An arginine on one of the target's helices draws a cluster of binder side chains around it, while a nearby methionine offers a nonpolar patch. The target is an ANR family transcriptional regulator from Gammaproteobacteria, possibly a single domain of it, and the binder is a nanobody. All structures and binding outcomes here are computed, and none has been measured.

Target sequence: MSRRPKVDRDVLEEAYRKAAETAAAMERSGNYARAGELWGEAAKQAVTLKQREWCNMRKTYCKTWQGKREKRQ

Starting nanobody: EVKLVESGGGLVQPGGSLRLSCAASGSISSLKYWGWYRQTPGKQRDLVADISRGGIILYGDSVKGRFTISRDNTKNTVYLQMNSLKPEDTAVYYCYGVDSVYELYWGQGTQVTVSS

Structure prediction before any mutation:
Amino acid sequence: MSRRPKVDRDVLEEAYRKAAETAAAMERSGNYARAGELWGEAAKQAVTLKQREWCNMRKTYCKTWQGKREKRQ
Amino acid sequence: EVKLVESGGGLVQPGGSLRLSCAASGSISSLKYWGWYRQTPGKQRDLVADISRGGIILYGDSVKGRFTISRDNTKNTVYLQMNSLKPEDTAVYYCYGVDSVYELYWGQGTQVTVSS
């Protein structure tokens, strides 16, 4: 992947931040279905492994709560 | 930037129908998700319906079969046809959208009241 040194990290970080912030806002609004999809998109924008792991954890959380919110535990 | 303006709310009797409209300024072809939430006092917003850019529609379980979402790209508008309305549908209905760079937009909300 020889193109990685040419990509502006600040541009990548801003793309990640926007995607993650929107996923979080969607999660706070209770739309776990779309929030989970948006966390998946944020994971693709992640610059660090820590960011990717966080997004995947939130995606799993949204998937879990999507089922529980629409039916009783 | 996208701006969303709702219209069509009001008071209706149980069993009645309403059609909500949400007009967008800006390019609606860039919206990844576009649709409707509703909120009753003291509760979180619940998905009513939305449609993805690829045409995949989600409905909330309580409105499935009674509400229909559609979009008209030539008018930059998304519609919510609400049939067989019940008192439980009483809420503020919000239009929302997410664009291709993941920016989230909300409309100001329109009140729908279902009461005899």

Numbering runs sequentially along each chain, not by an antibody scheme. The arginine is the target's Arg34, and the methionine its Met26. Each step is compared with the working design, the best so far, which is initially the starting nanobody.

The first step is E103D in CDR3, where the binder's Glu103 forms a salt bridge with the target's Lys18. The replacement is predicted to be harmless but no gain, and is not kept. The shorter aspartate holds the bridge and lies against the lysine, while the binder's Leu58 picks up the target's Ala33. Either acid apparently reaches the charge.

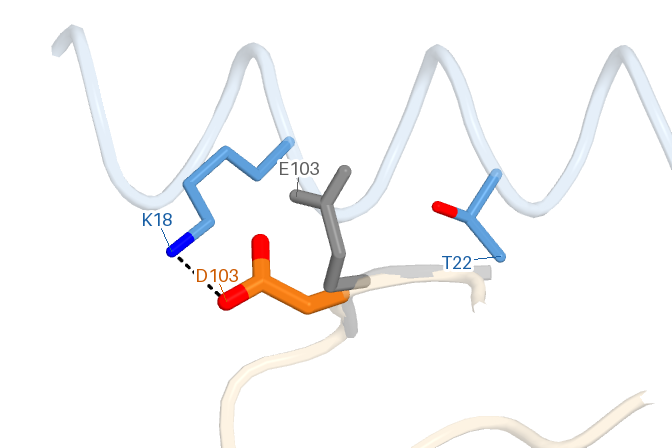
E103D beside the target's Lys18 and Thr22, with the old side chain gray, the new one orange and target residues blue. These views use one predicted model apiece and draw its polar contacts as dashes; the text counts only contacts that most of the models share.

Next comes I57T+V98I+Y102F. Ile57 in CDR2 has no steady contact, and Val98 in CDR3 rests on the target's Thr22. Tyr102 meets the target's Ala19 and Glu41, hydrogen bonding to Glu41 and, through the backbone, to Thr22. The set comes out about level in the prediction and is left aside. Thr57 grazes Arg34, Ile98 extends to Met26 and Leu38, and Phe102 gives up the Glu41 hydrogen bond while adding Leu38 and Gln45. Extra packing may offset the lost bond.

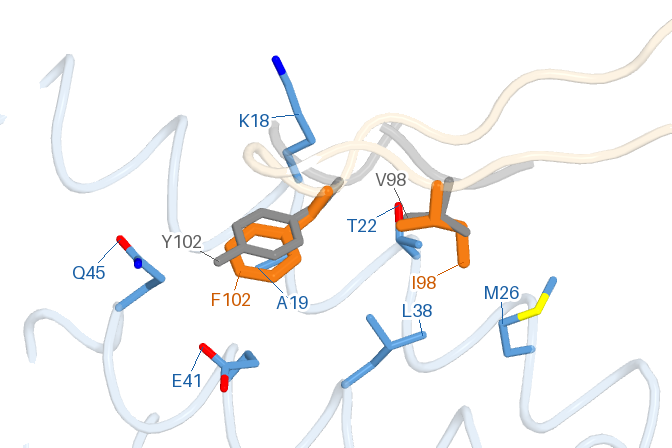
Y102F and V98I among the target's Ala19, Thr22, Met26, Leu38, Glu41 and Gln45.

Y102W enlarges the CDR3 ring that sits against the target's Ala19 and Glu41. This variant is predicted to bind far worse, and no reliable pose emerges. The space between the target's helices probably fits a single ring better than a bulky indole.

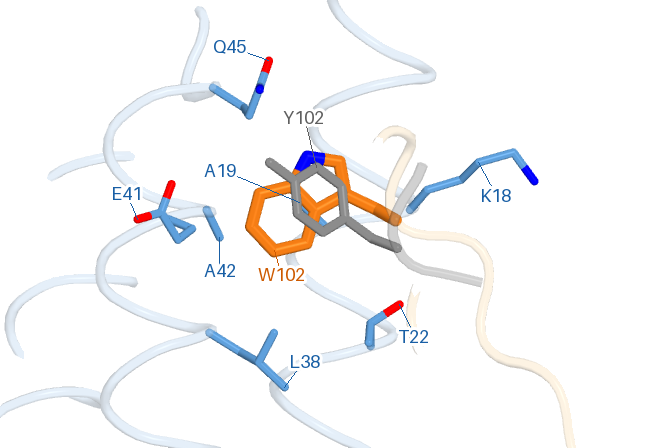
Y102W near the target's Ala19, Thr22, Leu38 and Glu41.

I51N+L58F+L104N alters CDR2 residues that brush (Ile51) or press on (Leu58) the target's Arg34, along with CDR3's Leu104, which covers Met26. The variant ranks far lower in the prediction and cannot be placed with confidence. Asparagine is a poor substitute for leucine against methionine, but any of the replacements could be responsible.

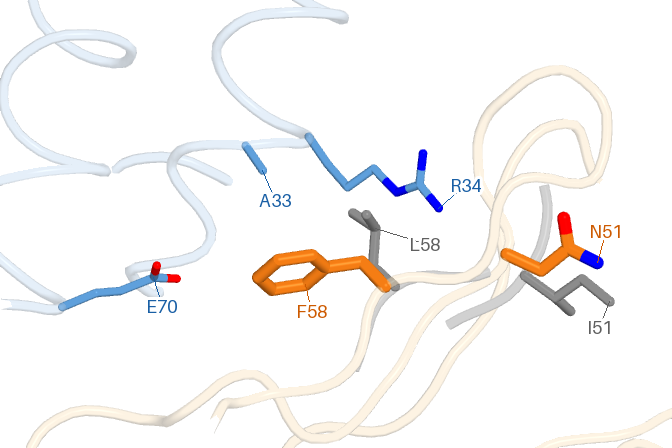
L58F and I51N overlaid on the earlier pose, near the target's Ala33 and Arg34.

Y33Q+D50W+Y102T involves CDR1's Tyr33, which lies on the target's Arg34 and Leu38 and hydrogen bonds to Glu37. It also replaces CDR2's Asp50, the salt-bridge partner of Arg34, and the ring beside Ala19. Together these are predicted to diminish binding greatly, leaving the pose uncertain. Aromatic packing and a charge pair disappear at once, so their costs cannot be separated.

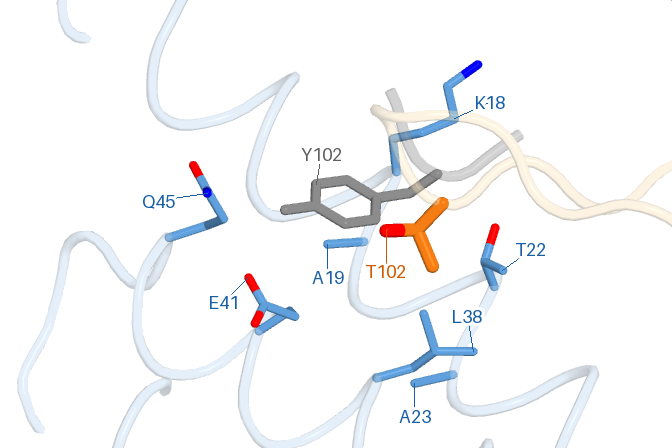
Y102T overlaid on the earlier pose, near the target's Ala19, Thr22 and Glu41.

D50Y changes only the acid that pairs with the target's Arg34. It is predicted to be very harmful, with no dependable pose. Tyrosine can stack on arginine, but here it removes a negative charge and adds bulk, and either could explain the loss.

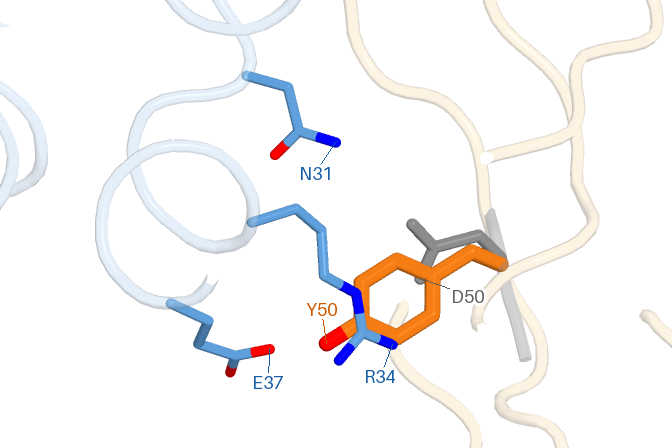
D50Y overlaid on the earlier pose, beside the target's Asn31, Arg34 and Glu37.

In Y33S+L58D+E103G, the outgoing tyrosine and leucine flank the target's Arg34, and the glutamate pairs with Lys18. The design comes out far behind in the prediction, its placement unresolved. An added acid near the arginine apparently cannot make up for the lost packing and the lost bridge to Lys18.

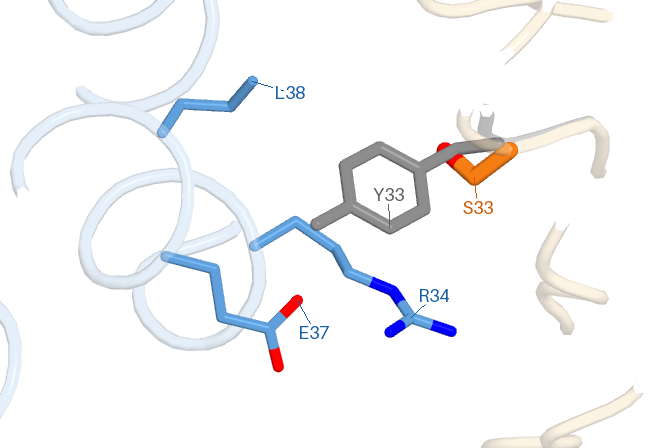
Y33S overlaid on the earlier pose, facing the target's Arg34, Glu37 and Leu38.

Y33K+S52N+L58E replaces the same flanking residues, plus CDR2's Ser52, which only skims the target's Arg34. Predicted binding is much worse, and no trustworthy complex forms. Lysine might pair with Glu37 and glutamate with Arg34, yet the result suggests that such charges do not substitute for the original shapes, although Asn52 may contribute too.

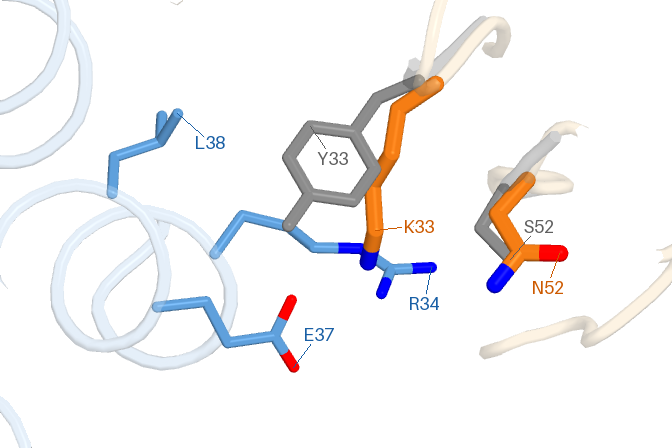
Y33K and S52N overlaid on the earlier pose, by the target's Arg34, Glu37 and Leu38.

With D50N+S52R+Y102A, the step changes the acid and the serine next to the target's Arg34, and the ring against Ala19 and Glu41. It ranks lower in the prediction and has no settled pose. Neutralizing the acid, bringing a positive charge toward Arg34 and removing the ring are all plausible causes.

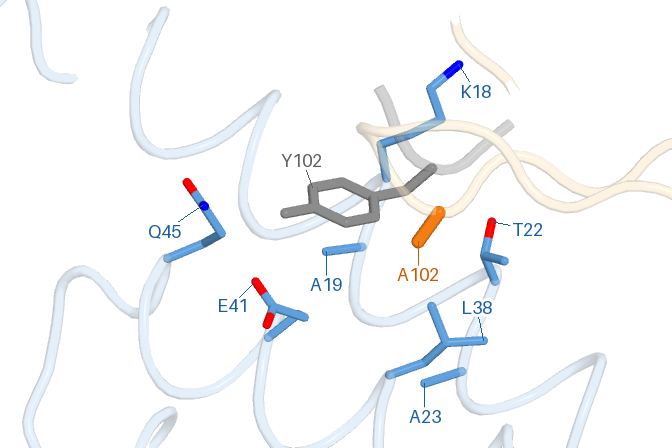
Y102A overlaid on the earlier pose, near the target's Ala19, Thr22 and Glu41.

L58F now appears alone, replacing the leucine that leans on the target's Arg34. The replacement is predicted to be strongly harmful, and the nanobody's position becomes uncertain. Both side chains are nonpolar, so size or shape is the likely issue. This change could by itself account for the outcome of I51N+L58F+L104N.

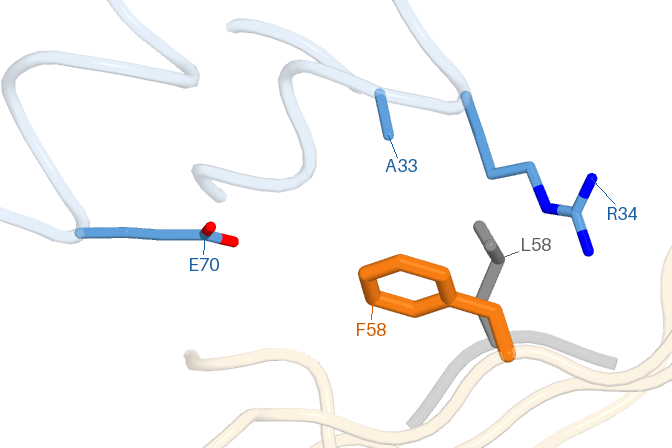
L58F overlaid on the earlier pose, beside the target's Ala33 and Arg34.

Y96E acts at the base of CDR3, where Tyr96 sits against the target's Met26. The variant is predicted to bind much worse and yields no convincing pose. Aromatic rings pair well with methionine, whereas glutamate probably brings an unwelcome charge to that nonpolar surface.

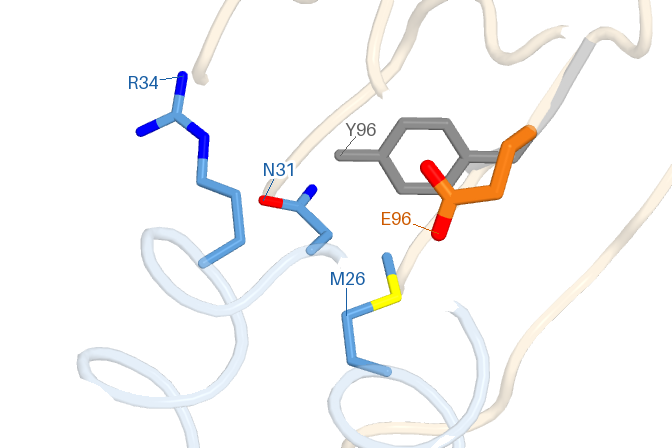
Y96E overlaid on the earlier pose, near the target's Met26, Asn31 and Arg34.

L31M+V98I+E103D combines CDR1's Leu31, which has no lasting contact, with the valine on the target's Thr22 and the acid on Lys18. It comes out behind in the prediction, without a secure pose. Because the latter replacements each appeared in a neutral step, suspicion falls on Met31 or on the combination, but the contacts offer no explanation.

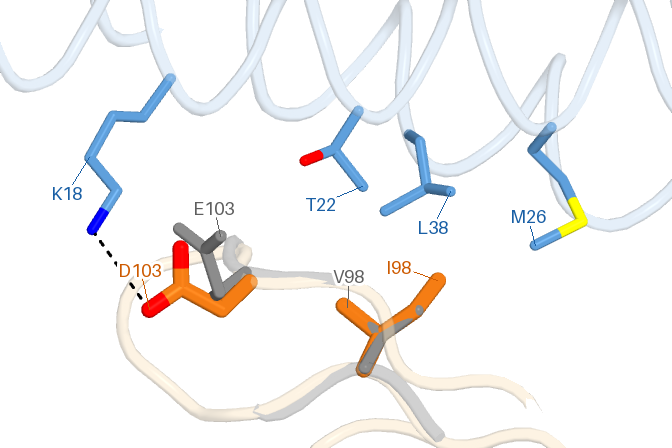
V98I and E103D with the target's Lys18, Thr22, Met26 and Leu38.

S52Y+L58W+Y102W puts larger aromatics in place of the serine and leucine by the target's Arg34 and the tyrosine by Ala19. The set is predicted to diminish binding sharply, and its docking is unreliable. Crowding is a reasonable guess, particularly since Trp102 alone already carries a large predicted penalty.

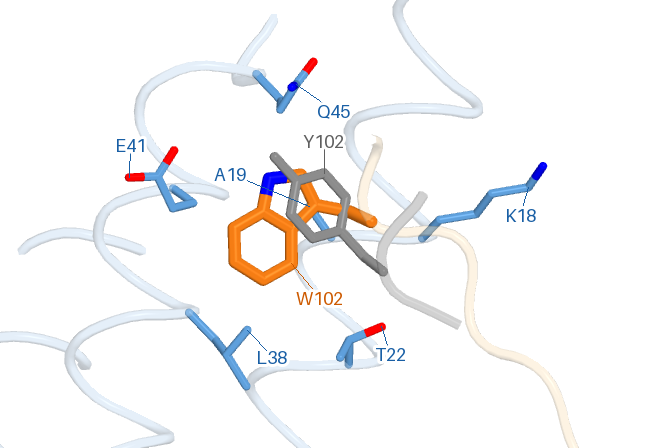
Y102W amid the target's Ala19, Thr22, Leu38, Glu41 and Gln45.

K32R+V98I+Y102F joins a change at CDR1's Lys32, which makes no steady contact, to changes at the valine on the target's Thr22 and the tyrosine bonded to Glu41. This variant is predicted to bind better and becomes the working design. Ile98 again spans Thr22, Met26 and Leu38. Phe102 contacts Ala19, Leu38, Glu41 and Gln45 and retains the backbone bond to Thr22, while Arg32 just reaches Glu41.

The same CDR3 pair was neutral alongside I57T. Arg32 may add attraction to Glu41, or Thr57 may have masked a benefit from the fuller packing, so no single replacement earns the credit.

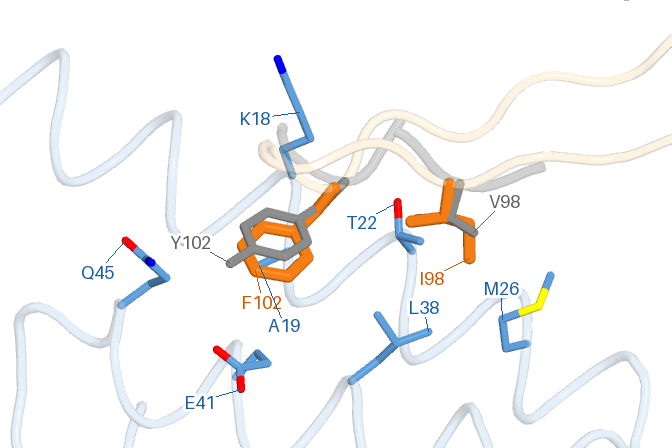
Y102F and V98I against the target's Ala19, Thr22, Met26, Leu38, Glu41 and Gln45.

I56S changes a CDR2 residue whose contact with the target's Arg34 is a backbone hydrogen bond. It is predicted to boost binding and is carried forward. Ser56 preserves that bond and adds another to Arg34, so a small hydroxyl seems to suit the arginine's polar surroundings better than a hydrocarbon side chain.

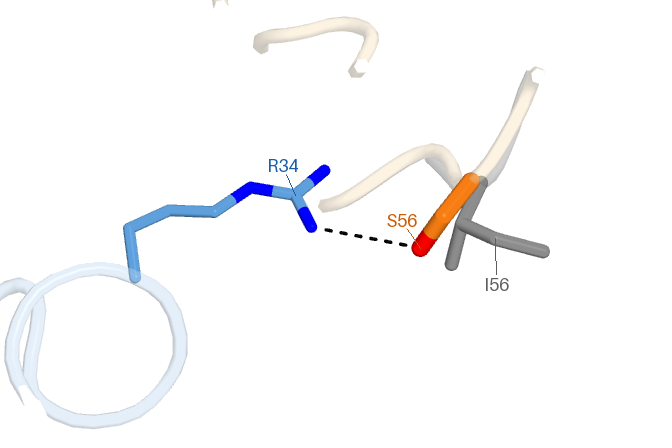
I56S next to the target's Arg34.

V101N replaces a CDR3 valine in only glancing contact with the target's Lys18. The prediction is essentially unchanged, and the valine stays. Asn101 is just as peripheral, though the binder's Phe102 now meets Lys18. The position is probably too exposed for this change in polarity to matter much.

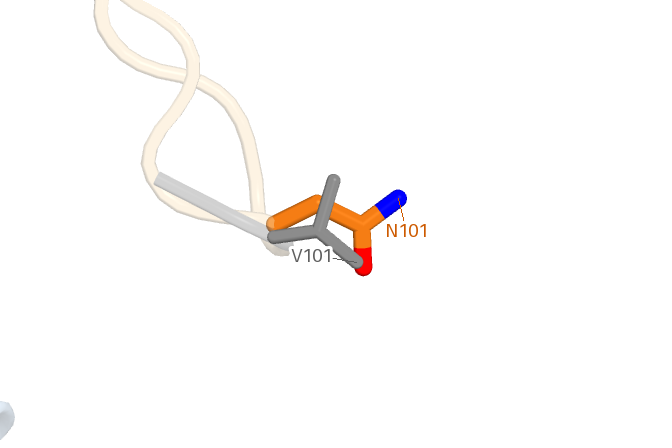
V101N, with no target residue close enough to be drawn.

I98L swaps the CDR3 isoleucine lying across the target's Thr22, Met26 and Leu38 for its isomer. The design ranks far lower in the prediction. Leu98 keeps Thr22 and Leu38 but leaves Met26, and its neighbors in the binder shift. Leu104 moves from Met26 to Thr22, Phe102 trades Gln45 for packing against Lys18 and Thr22, and Tyr33 stops packing against Glu37.

Valine also missed Met26, so that gap alone is an unlikely explanation. Valine and isoleucine both branch at the beta carbon, which may hold CDR3 in a shape that leucine disturbs.

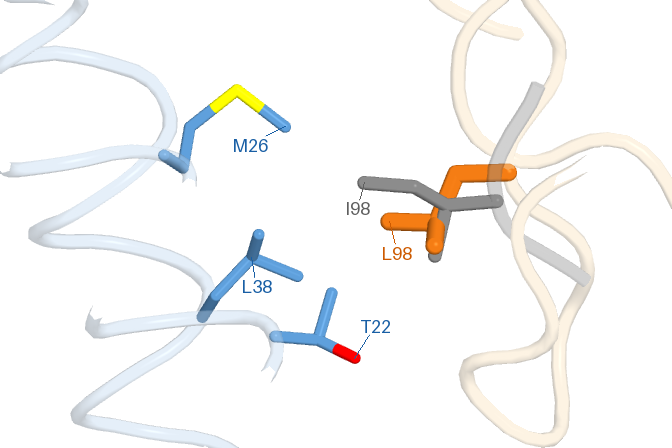
I98L with the target's Thr22, Met26 and Leu38.

D50Y returns on the updated working design, where Asp50 hydrogen bonds to the target's Asn31 as well as pairing with Arg34. It comes out far behind in the prediction, again without a credible pose. The added hydrogen bond from Ser56 apparently cannot compensate for replacing the acid with a ring.

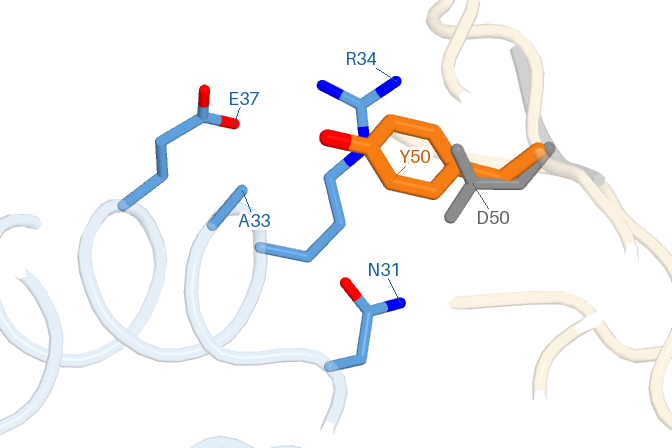
D50Y overlaid on the earlier pose, near the target's Asn31, Ala33, Arg34 and Glu37.

The best design overall carries K32R+I56S+V98I+Y102F. It is predicted to bind far better than the start, although confidence in its modelled interface is only moderate.

Final nanobody: EVKLVESGGGLVQPGGSLRLSCAASGSISSLRYWGWYRQTPGKQRDLVADISRGGSILYGDSVKGRFTISRDNTKNTVYLQMNSLKPEDTAVYYCYGIDSVFELYWGQGTQVTVSS

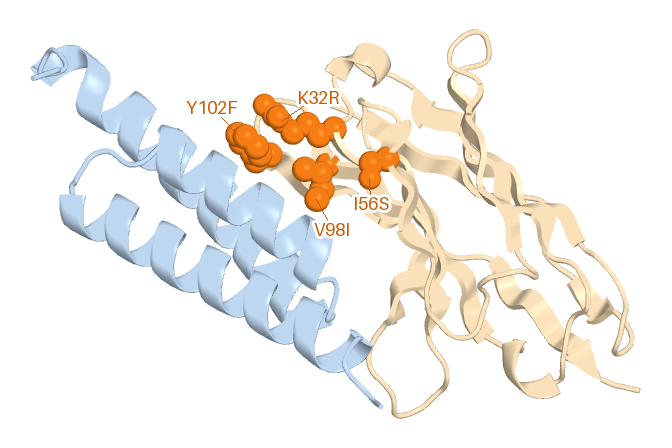
The whole final complex, with the target pale blue, the binder pale orange and side chains that differ from the start as orange spheres.

Around the target's Arg34, the predictions favor a binder with a compact acid at 50, a small hydrogen-bonding serine at 56 and leucine at 58. Tyr33 completes that cluster and bonds to the target's Glu37, though it was only ever replaced in combinations. Around Met26, the favored binder keeps Tyr96, Leu104 and a beta-branched residue at 98, with isoleucine reaching furthest. The untested framework residue Tyr37 also covers Met26 and bonds to the target's Ser29 and Asn31.

Toward the target's Ala19 and Glu41, the predictions favor a single aromatic ring at binder position 102, with phenylalanine accompanying Arg32 in the best design. Either acid at 103 serves the target's Lys18, and position 101 tolerates asparagine. The clearest things to avoid are aromatic bulk at 50 or 58, glutamate at 96, leucine at 98 and tryptophan at 102.